Researcher: The target is translation initiation factor IF-1: MAKEEAITVDGTVLEPLPNAMFRVELENGHKVLAHISGKMRMHYIRILPGDKVTVELSPYDLSKGRITYRKK

The starting nanobody, numbered sequentially along its chain, is: QVQLVESGGGVVQPGRSLRLSCAASGFTISTSMMGWYRQAPGKQRELVASILGPSGTIDYADSVKGRFTISRDNSKNTMYLQMNSLKPEDTAVYYCARDDLERGSSRGFYTYWGQGTQVTVSS

A model of the two together, with the target as the first chain:
């Protein structure tokens, strides 16, 4: 049985928000709310405005996602 | 087959209003990443308003906040853009769009576009 595959898109961080969340603008212009992934937190990755990131979107709420990678 | 048909464009004076409609077929608006984009001559196409998936989360470009209102009627599978207090800089072709996400990859979006409807704001 295949598990539901992640829906991943690239975006640019606009601003930090409370509770380790970030507002991210996707390449198509849509804005989503994203948490930093646990893996990135374990590696002490800091997310700043303007950073290019990869976001995994929730299939149940396309306005929410998880930041899994920061491109410098 | 996915189809998007925009209507409601026209020529109006500054300060007036227009309402755009996007009739969709071949997919369900209420579960899709939907948006209104516009493209002025010589400029890149830009997202001006969005309504996302089952949650119905709405967002706007800063240039239209407070003047434009996106909505949808799920029973008619139709999305709307109410444009109030129109300015000359709002002159553009307006497109409704469905952004389809490629699953299992980081390759971004495949976008279905309507043919567009012209909005011209001039005195």
């Amino acid at each position: 049985m295949a598990k539901e595959e992640a829906i991943t898109v690239d975006g640019t961080v606009l601003e930090p928000l409370p509770n380790a969340m970030f507002r991210v603008e996707l390449e198509n212009g849509h804005k989503v709310l994203a948490h930093i992934s646990g893996k990135m937190r374990m590696h002490y990755i800091r997310i700043l405005p303007g950073d290019k990131v990869t976001v995994e979107l929730s299939p149940y709420d396309l306005s929410k996602g998880r930041i899994t990678y920061r491109k410098k | 087959q996915v189809q998007l048909v925009e209507s409601g464009g026209g020529v109006v004076q500054p300060g007036r209003s227009l309402r755009l409609s996007c009739a969709a077929s071949g997919f369900t608006i209420s579960t899709s990443m939907m948006g209104w984009y516009r493209q002025a001559p010589g400029k890149q196409r830009e997202l001006v308003a969005s309504i996302l998936g089952p949650s119905g989360t709405i967002d706007y470009a800063d240039s239209v906040k407070g003047r434009f209102t996106i909505s949808r009627d799920n029973s008619k599978n139709t999305m709307y853009l109410q444009m109030n207090s129109l300015k000359p800089e709002d002159t553009a072709v307006y497109y409704c769009a469905r952004d389809d996400l490629e699953r299992g990859s980081s390759r971004g979006f495949y976008t279905y576009w309507g043919q567009g409807t012209q909005v011209t704001v001039s005195s």

Modeller: All structures and binding outcomes discussed here are computed predictions, not measurements.

Researcher: What does F109R in the binder's CDR3 do?

Modeller: It is expected to hurt. F109 rests against target V9, L26 and N28, whereas the arginine mutant cannot be placed reliably. That partly hydrophobic patch probably suits a ring better than a charge.

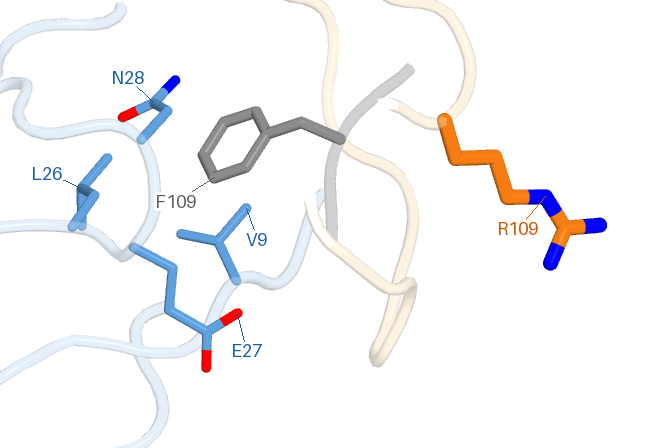
F109R overlaid on the earlier pose, with the old side chain gray, the new one orange and target V9, L26, E27 and N28 blue. In every panel, a dashed line is a polar contact in that particular model; the discussion ignores those that don't recur across predictions.

Researcher: And S105G, in the same loop?

Modeller: The score is essentially unchanged. S105 has no lasting target contact to lose, though the mutant's binding geometry is uncertain.

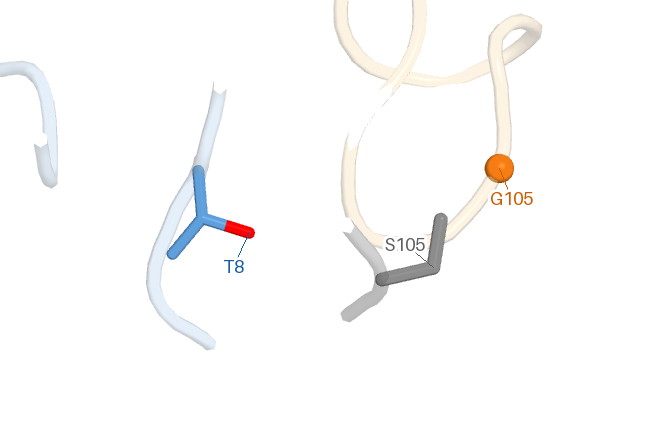
S105G overlaid on the earlier pose, near target T8.

Researcher: How about L52I/D59E in CDR2?

Modeller: It comes out about level, so the start remains the running best. I52 keeps leucine's contacts with target H30, L62 and S63. D59 only grazes target K31, while the longer E59 lies against it and forms a salt bridge with target R23. Elsewhere, binder P54 gains contact with target D61, but binder D99 loses its hydrogen bond to target N28. Gains and losses may cancel.

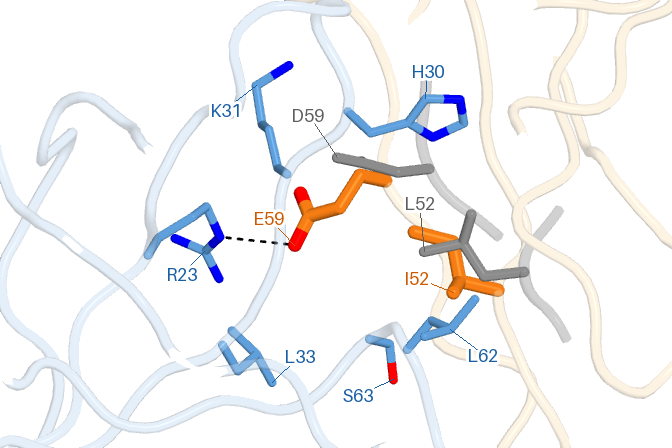
L52I/D59E with target R23, H30, K31, L33, L62 and S63.

Researcher: What happens with T57V in CDR2?

Modeller: It makes little difference to the score. T57 touches target S63 and hydrogen-bonds to it. Valine has a similar shape without the hydroxyl, so that bond may be dispensable, although the mutant's placement is unresolved.

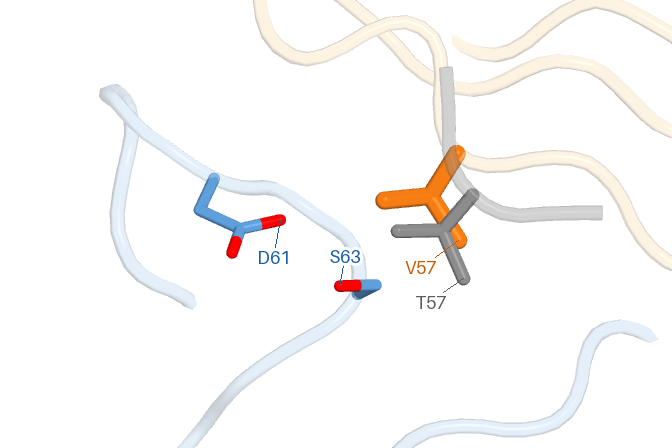
T57V beside target D61 and S63.

Researcher: What about L52I alone?

Modeller: This mutant is superior by the score and becomes the running best. Position 52 still meets target H30, L62 and S63, and binder P54 again reaches target D61. Isoleucine branches closer to the backbone, which may seat the loop better. The comparison suggests that D59E offset this benefit earlier.

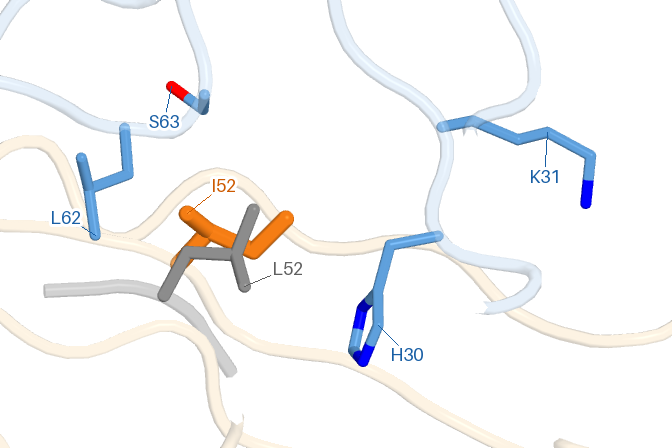
L52I with target H30, K31, L62 and S63.

Researcher: On that background, how does L101V in CDR3 fare?

Modeller: It is expected to help and is carried forward. L101 touches target I7, L57 and L62, while V101 reaches only I7. Binder R107, however, gains contact with target D10. The smaller residue may let the loop settle differently; its own contacts do not explain the gain.

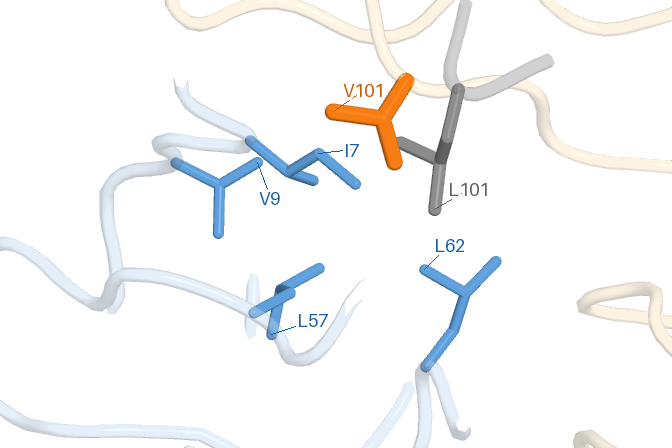
L101V with target I7, V9, L57 and L62.

Researcher: What does S50R/S55G in CDR2 do?

Modeller: It is far inferior by the score. S50 only brushes target H30, whereas R50 presses against G29 and H30, and binder L47 loses both of those contacts. Binder Y37, another framework residue, loses its hydrogen bond to the target's N28 backbone. G55 gives up serine's hydrogen bond to target D61 and merely grazes S63. Arginine may crowd out the framework, but either edit could be responsible.

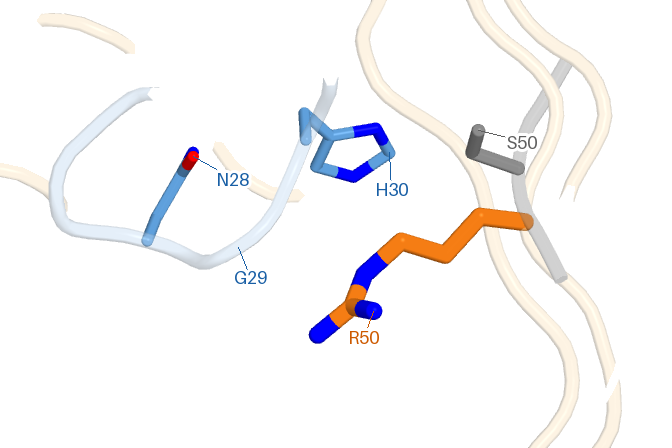
S50R beside target N28, G29 and H30.

Researcher: And S50Q/I52Q/S106Y, across CDR2 and CDR3?

Modeller: That is expected to hurt badly, and no dependable binding geometry emerges. S50 and S106 only skim target H30 and T8, respectively, while I52 sits against target H30, L62 and S63. Making that hydrophobic contact polar is a plausible cause, though the added bulk at 50 or 106 could also matter.

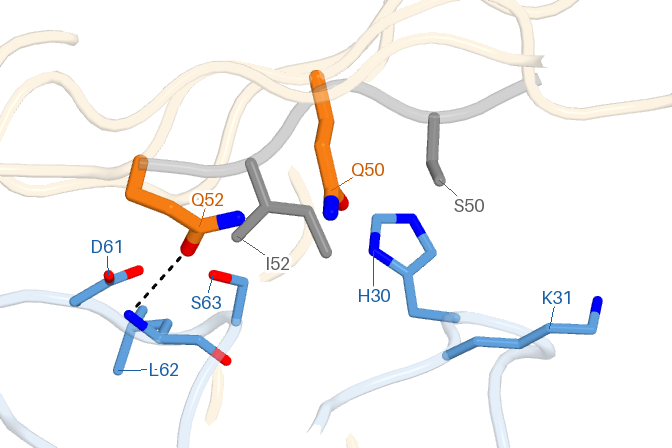
S50Q/I52Q with target H30, K31, D61, L62 and S63.

Researcher: How does D99T in CDR3 compare?

Modeller: By the score, it is inferior. D99 lies against target N28 and H30 and hydrogen-bonds to the histidine. Threonine scarcely reaches either, and binder R107 loses target D10. Aspartate's carboxylate probably makes the better partner for the histidine ring.

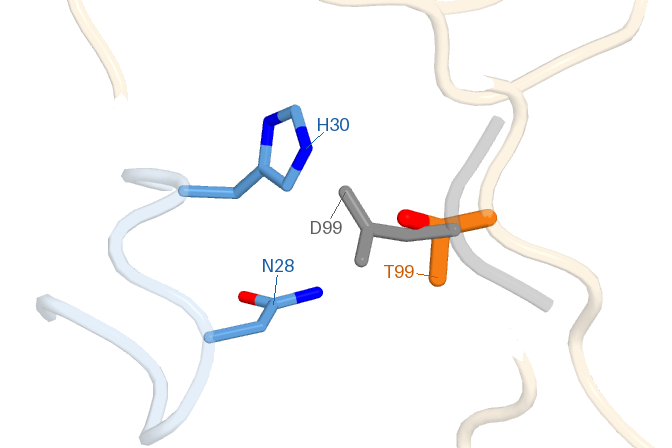
D99T beside target N28 and H30.

Researcher: What about F109Y?

Modeller: It roughly ties with the running best and is not kept. The ring holds on to target V9 and N28 and trades L26 for the more polar E27. Binder S55 gains hydrogen bonds to target S63 and K64, while binder R107 loses target D10. Either aromatic ring seems acceptable here.

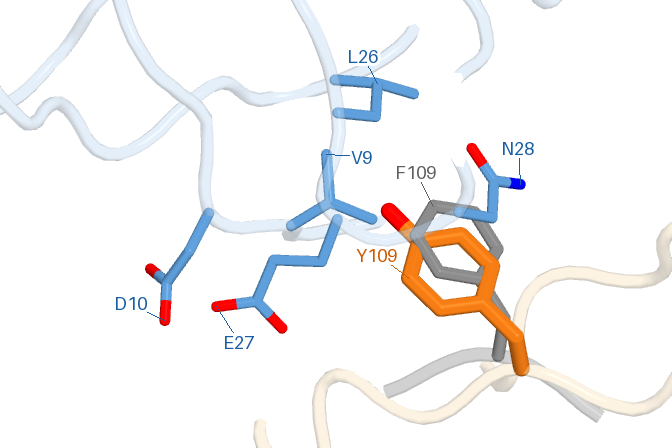
F109Y with target V9, D10, L26, E27 and N28.

Researcher: And the combination D59N/V101P/F109Y?

Modeller: It is superior by the score, and all three edits enter the running best. N59 exchanges a salt bridge with target K31 for packing and a hydrogen bond to its backbone. P101 reaches target L57 and L62 as well as I7, and may stiffen CDR3. Y109 keeps target V9 and N28 but leaves L26. Binder Y37 and S50 now engage target H30, and the binder's D99 backbone hydrogen-bonds to target N28. Proline's hydrophobic fit is an appealing explanation, but this mutant does not isolate it.

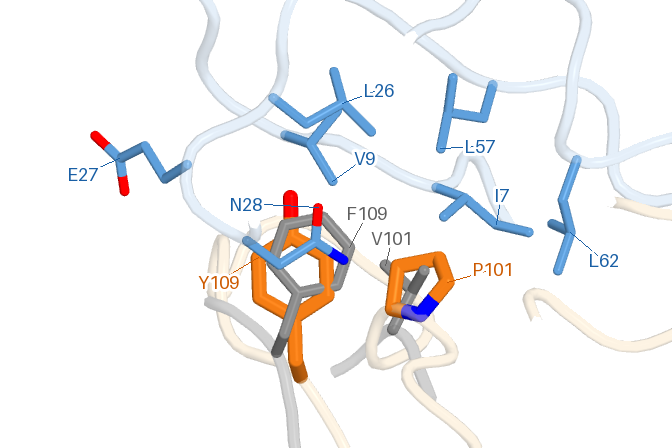
V101P/F109Y with target I7, V9, L26, E27, N28, L57 and L62.

Researcher: What comes of M33Q/P101H/R107H, in CDR1 and CDR3?

Modeller: It is expected to hurt severely, and its position on the target is uncertain. In the running best, M33 touches target H30 and L62, P101 covers target I7, L57 and L62, and R107 lies along target T8, V9 and D10, forming a salt bridge with D10. The edits make two hydrophobic contacts polar and largely remove a positive charge, any of which could contribute.

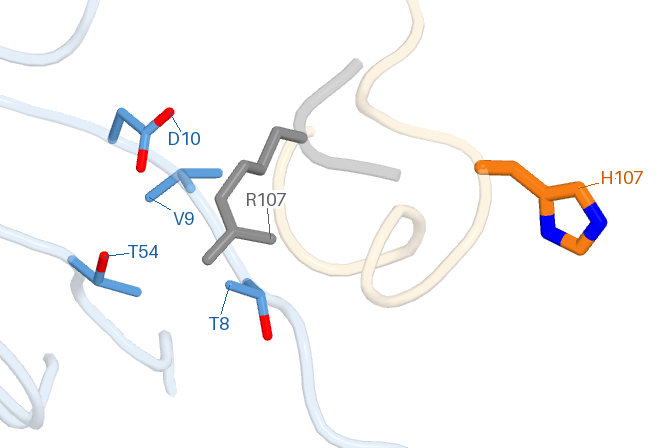
R107H overlaid on the earlier pose, with target T8, V9, D10 and T54.

Researcher: How about M34I/I52L/S105G, one edit in each CDR?

Modeller: This mutant is inferior by the score. Positions 34 and 105 make only glancing contact before and after. L52 keeps target H30 and S63 but loses L62. Binder Y37 loses its hydrogen bond to target H30, binder S50 its packing there, and binder S55 its hydrogen bond to target D61. This fits the earlier preference for isoleucine at 52 without clearing the other edits.

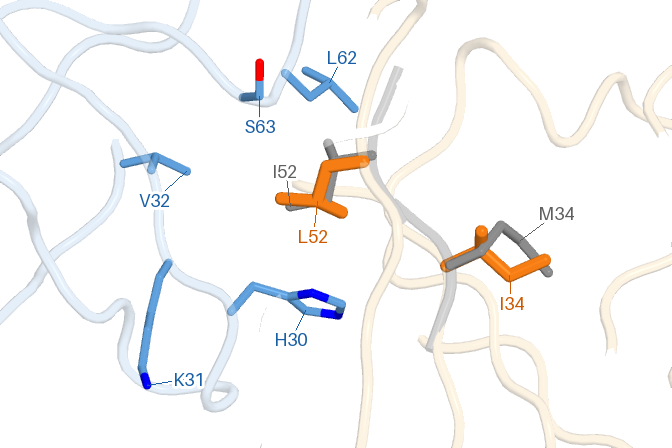
M34I/I52L with target H30, K31, V32, L62 and S63.

Researcher: What does M33A do by itself?

Modeller: It is expected to hurt greatly. Methionine spans target H30 and L62, and with alanine the complex has no reliable arrangement. A lone methyl group probably leaves a gap where the long, flexible side chain fits.

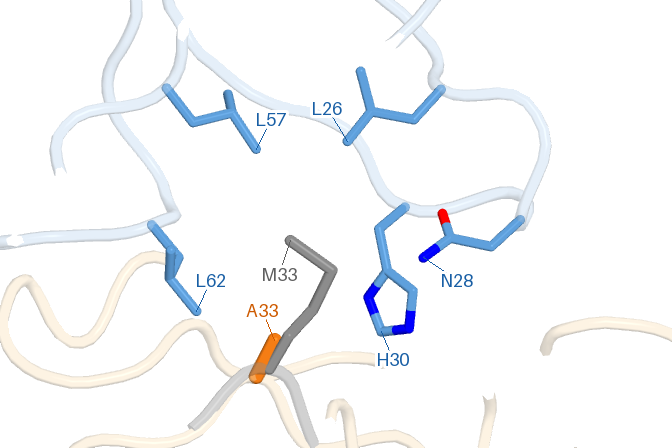
M33A overlaid on the earlier pose, with target L26, N28, H30, L57 and L62.

Researcher: And S50F/S105T/R107T, in CDR2 and CDR3?

Modeller: It is far inferior by the score and cannot be positioned with confidence. S50 sits against target H30, where phenylalanine may be too large. Threonine at 107 cannot reproduce the salt bridge to target D10, while S105 has only a faint contact with target T8 to lose. The effects cannot be separated.

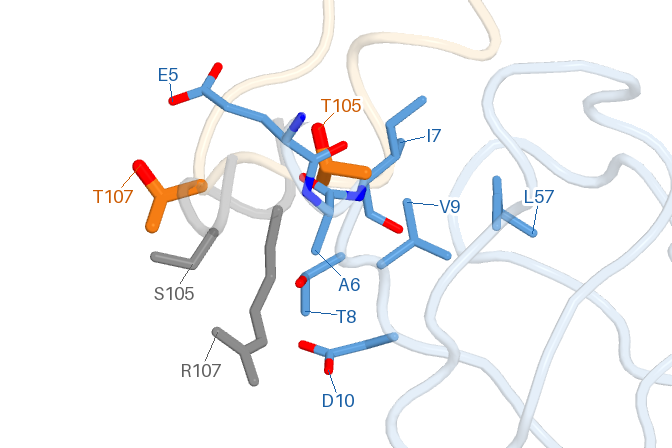
S105T/R107T overlaid on the earlier pose, with target E5 through D10 and L57.

Researcher: What about the reversal Y109F?

Modeller: No real change is expected, so tyrosine stays. Phenylalanine keeps target V9 and N28 and regains L26. Meanwhile, binder Y37 loses its hydrogen bond to target H30, and binder D99 loses its contacts with target N28. Again the two rings look interchangeable.

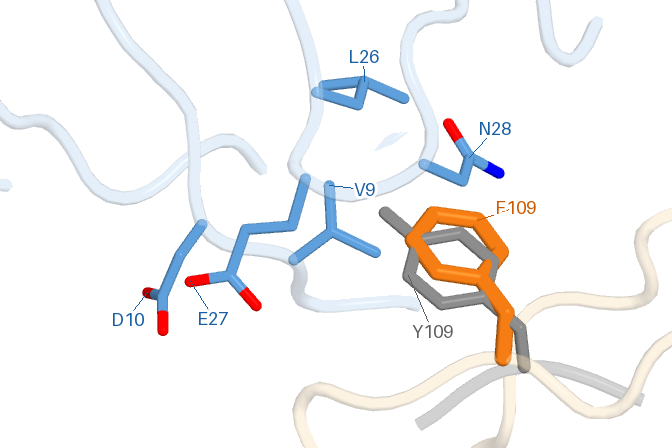
Y109F with target V9, D10, L26, E27 and N28.

Researcher: How does I52P fare?

Modeller: It is expected to hurt a great deal. Isoleucine's fit against target H30, L62 and S63 gives way to an unresolved arrangement. Proline has less reach and restricts the backbone, so it may distort CDR2.

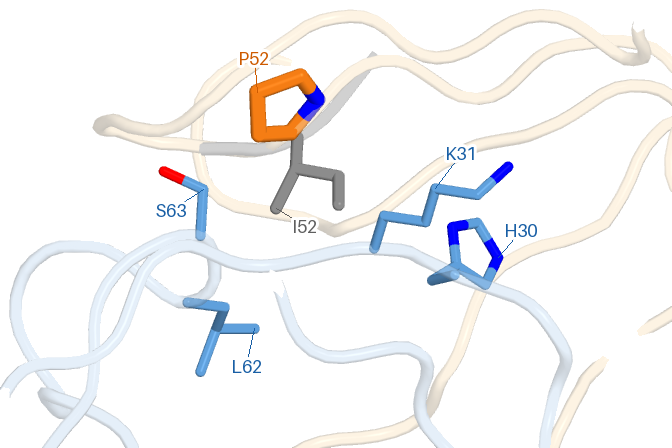
I52P overlaid on the earlier pose, with target H30, K31, L62 and S63.

Researcher: And M33D/I52V?

Modeller: By the score it is far inferior, with no trustworthy placement. M33 and I52 both contact target H30 and L62. Shortening both, while putting a charge near that leucine, probably undermines their shared packing. Valine's own effect is unknown.

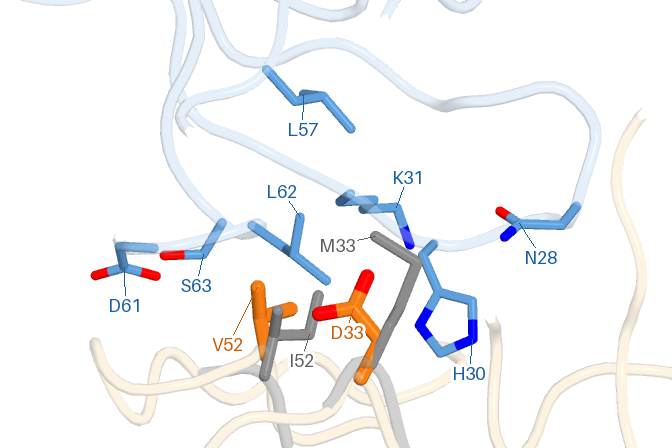
M33D/I52V with target N28, H30, K31, L57, D61, L62 and S63.

Researcher: What does T57Y/N59D in CDR2 do?

Modeller: It is expected to help and becomes the running best. Y57 gives up threonine's hydrogen bond to target S63 but still touches it, and the longer side chain reaches target L33 and hydrogen-bonds to target R23. D59 trades the bond to the target's K31 backbone for the earlier salt bridge. The binder's S55 backbone also gains a hydrogen bond to target D61. Tyrosine's reach and the restored charge pair may both contribute.

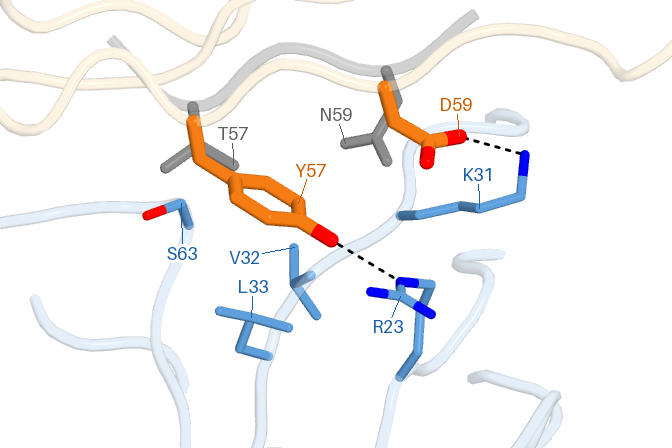
T57Y/N59D with target R23, K31, V32, L33 and S63.

Researcher: Which design is best overall?

Modeller: That one, which differs from the start by L52I/T57Y/L101P/F109Y. It is far superior to the start by the score, and its interface is predicted with confidence: QVQLVESGGGVVQPGRSLRLSCAASGFTISTSMMGWYRQAPGKQRELVASIIGPSGYIDYADSVKGRFTISRDNSKNTMYLQMNSLKPEDTAVYYCARDDPERGSSRGYYTYWGQGTQVTVSS

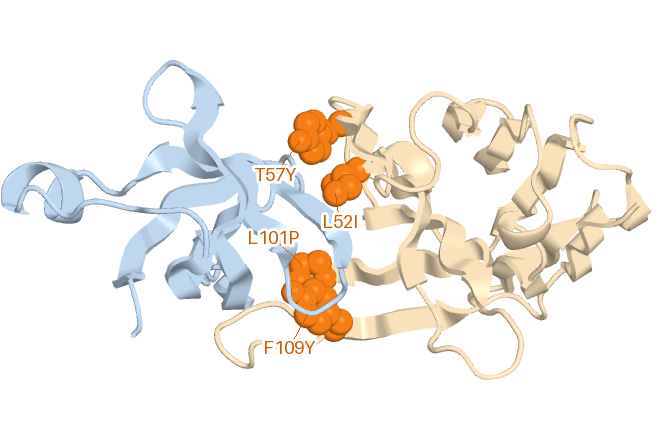
The whole final complex, with the target pale blue, the binder pale orange and side chains that differ from the start as orange spheres.

Researcher: So what does this target want from a binder?

Modeller: The predictions favor hydrophobic packing around target H30 and L62, supplied by a long methionine at binder position 33 and isoleucine at 52. In CDR3 they favor aspartate at 99 against target N28 and H30, and phenylalanine or tyrosine at 109 against target V9 and N28. At 101, beside target I7, they prefer a compact nonpolar residue: valine outranks leucine, and the best design has proline.

Other preferences rest on combined edits and are less certain. These are a small serine at 50, leaving room for framework Y37 and L47 against target N28 through H30; serine at 55 bonding to target D61; tyrosine at 57 reaching target R23 and L33; and salt bridges from binder D59 and R107 to target K31 and D10, respectively.

The predictions argue against alanine at 33, proline at 52, threonine at 99 and arginine at 109. Mutants with polar residues at 33 or 52, or bulky ones at 50, also fare badly, though always alongside other edits.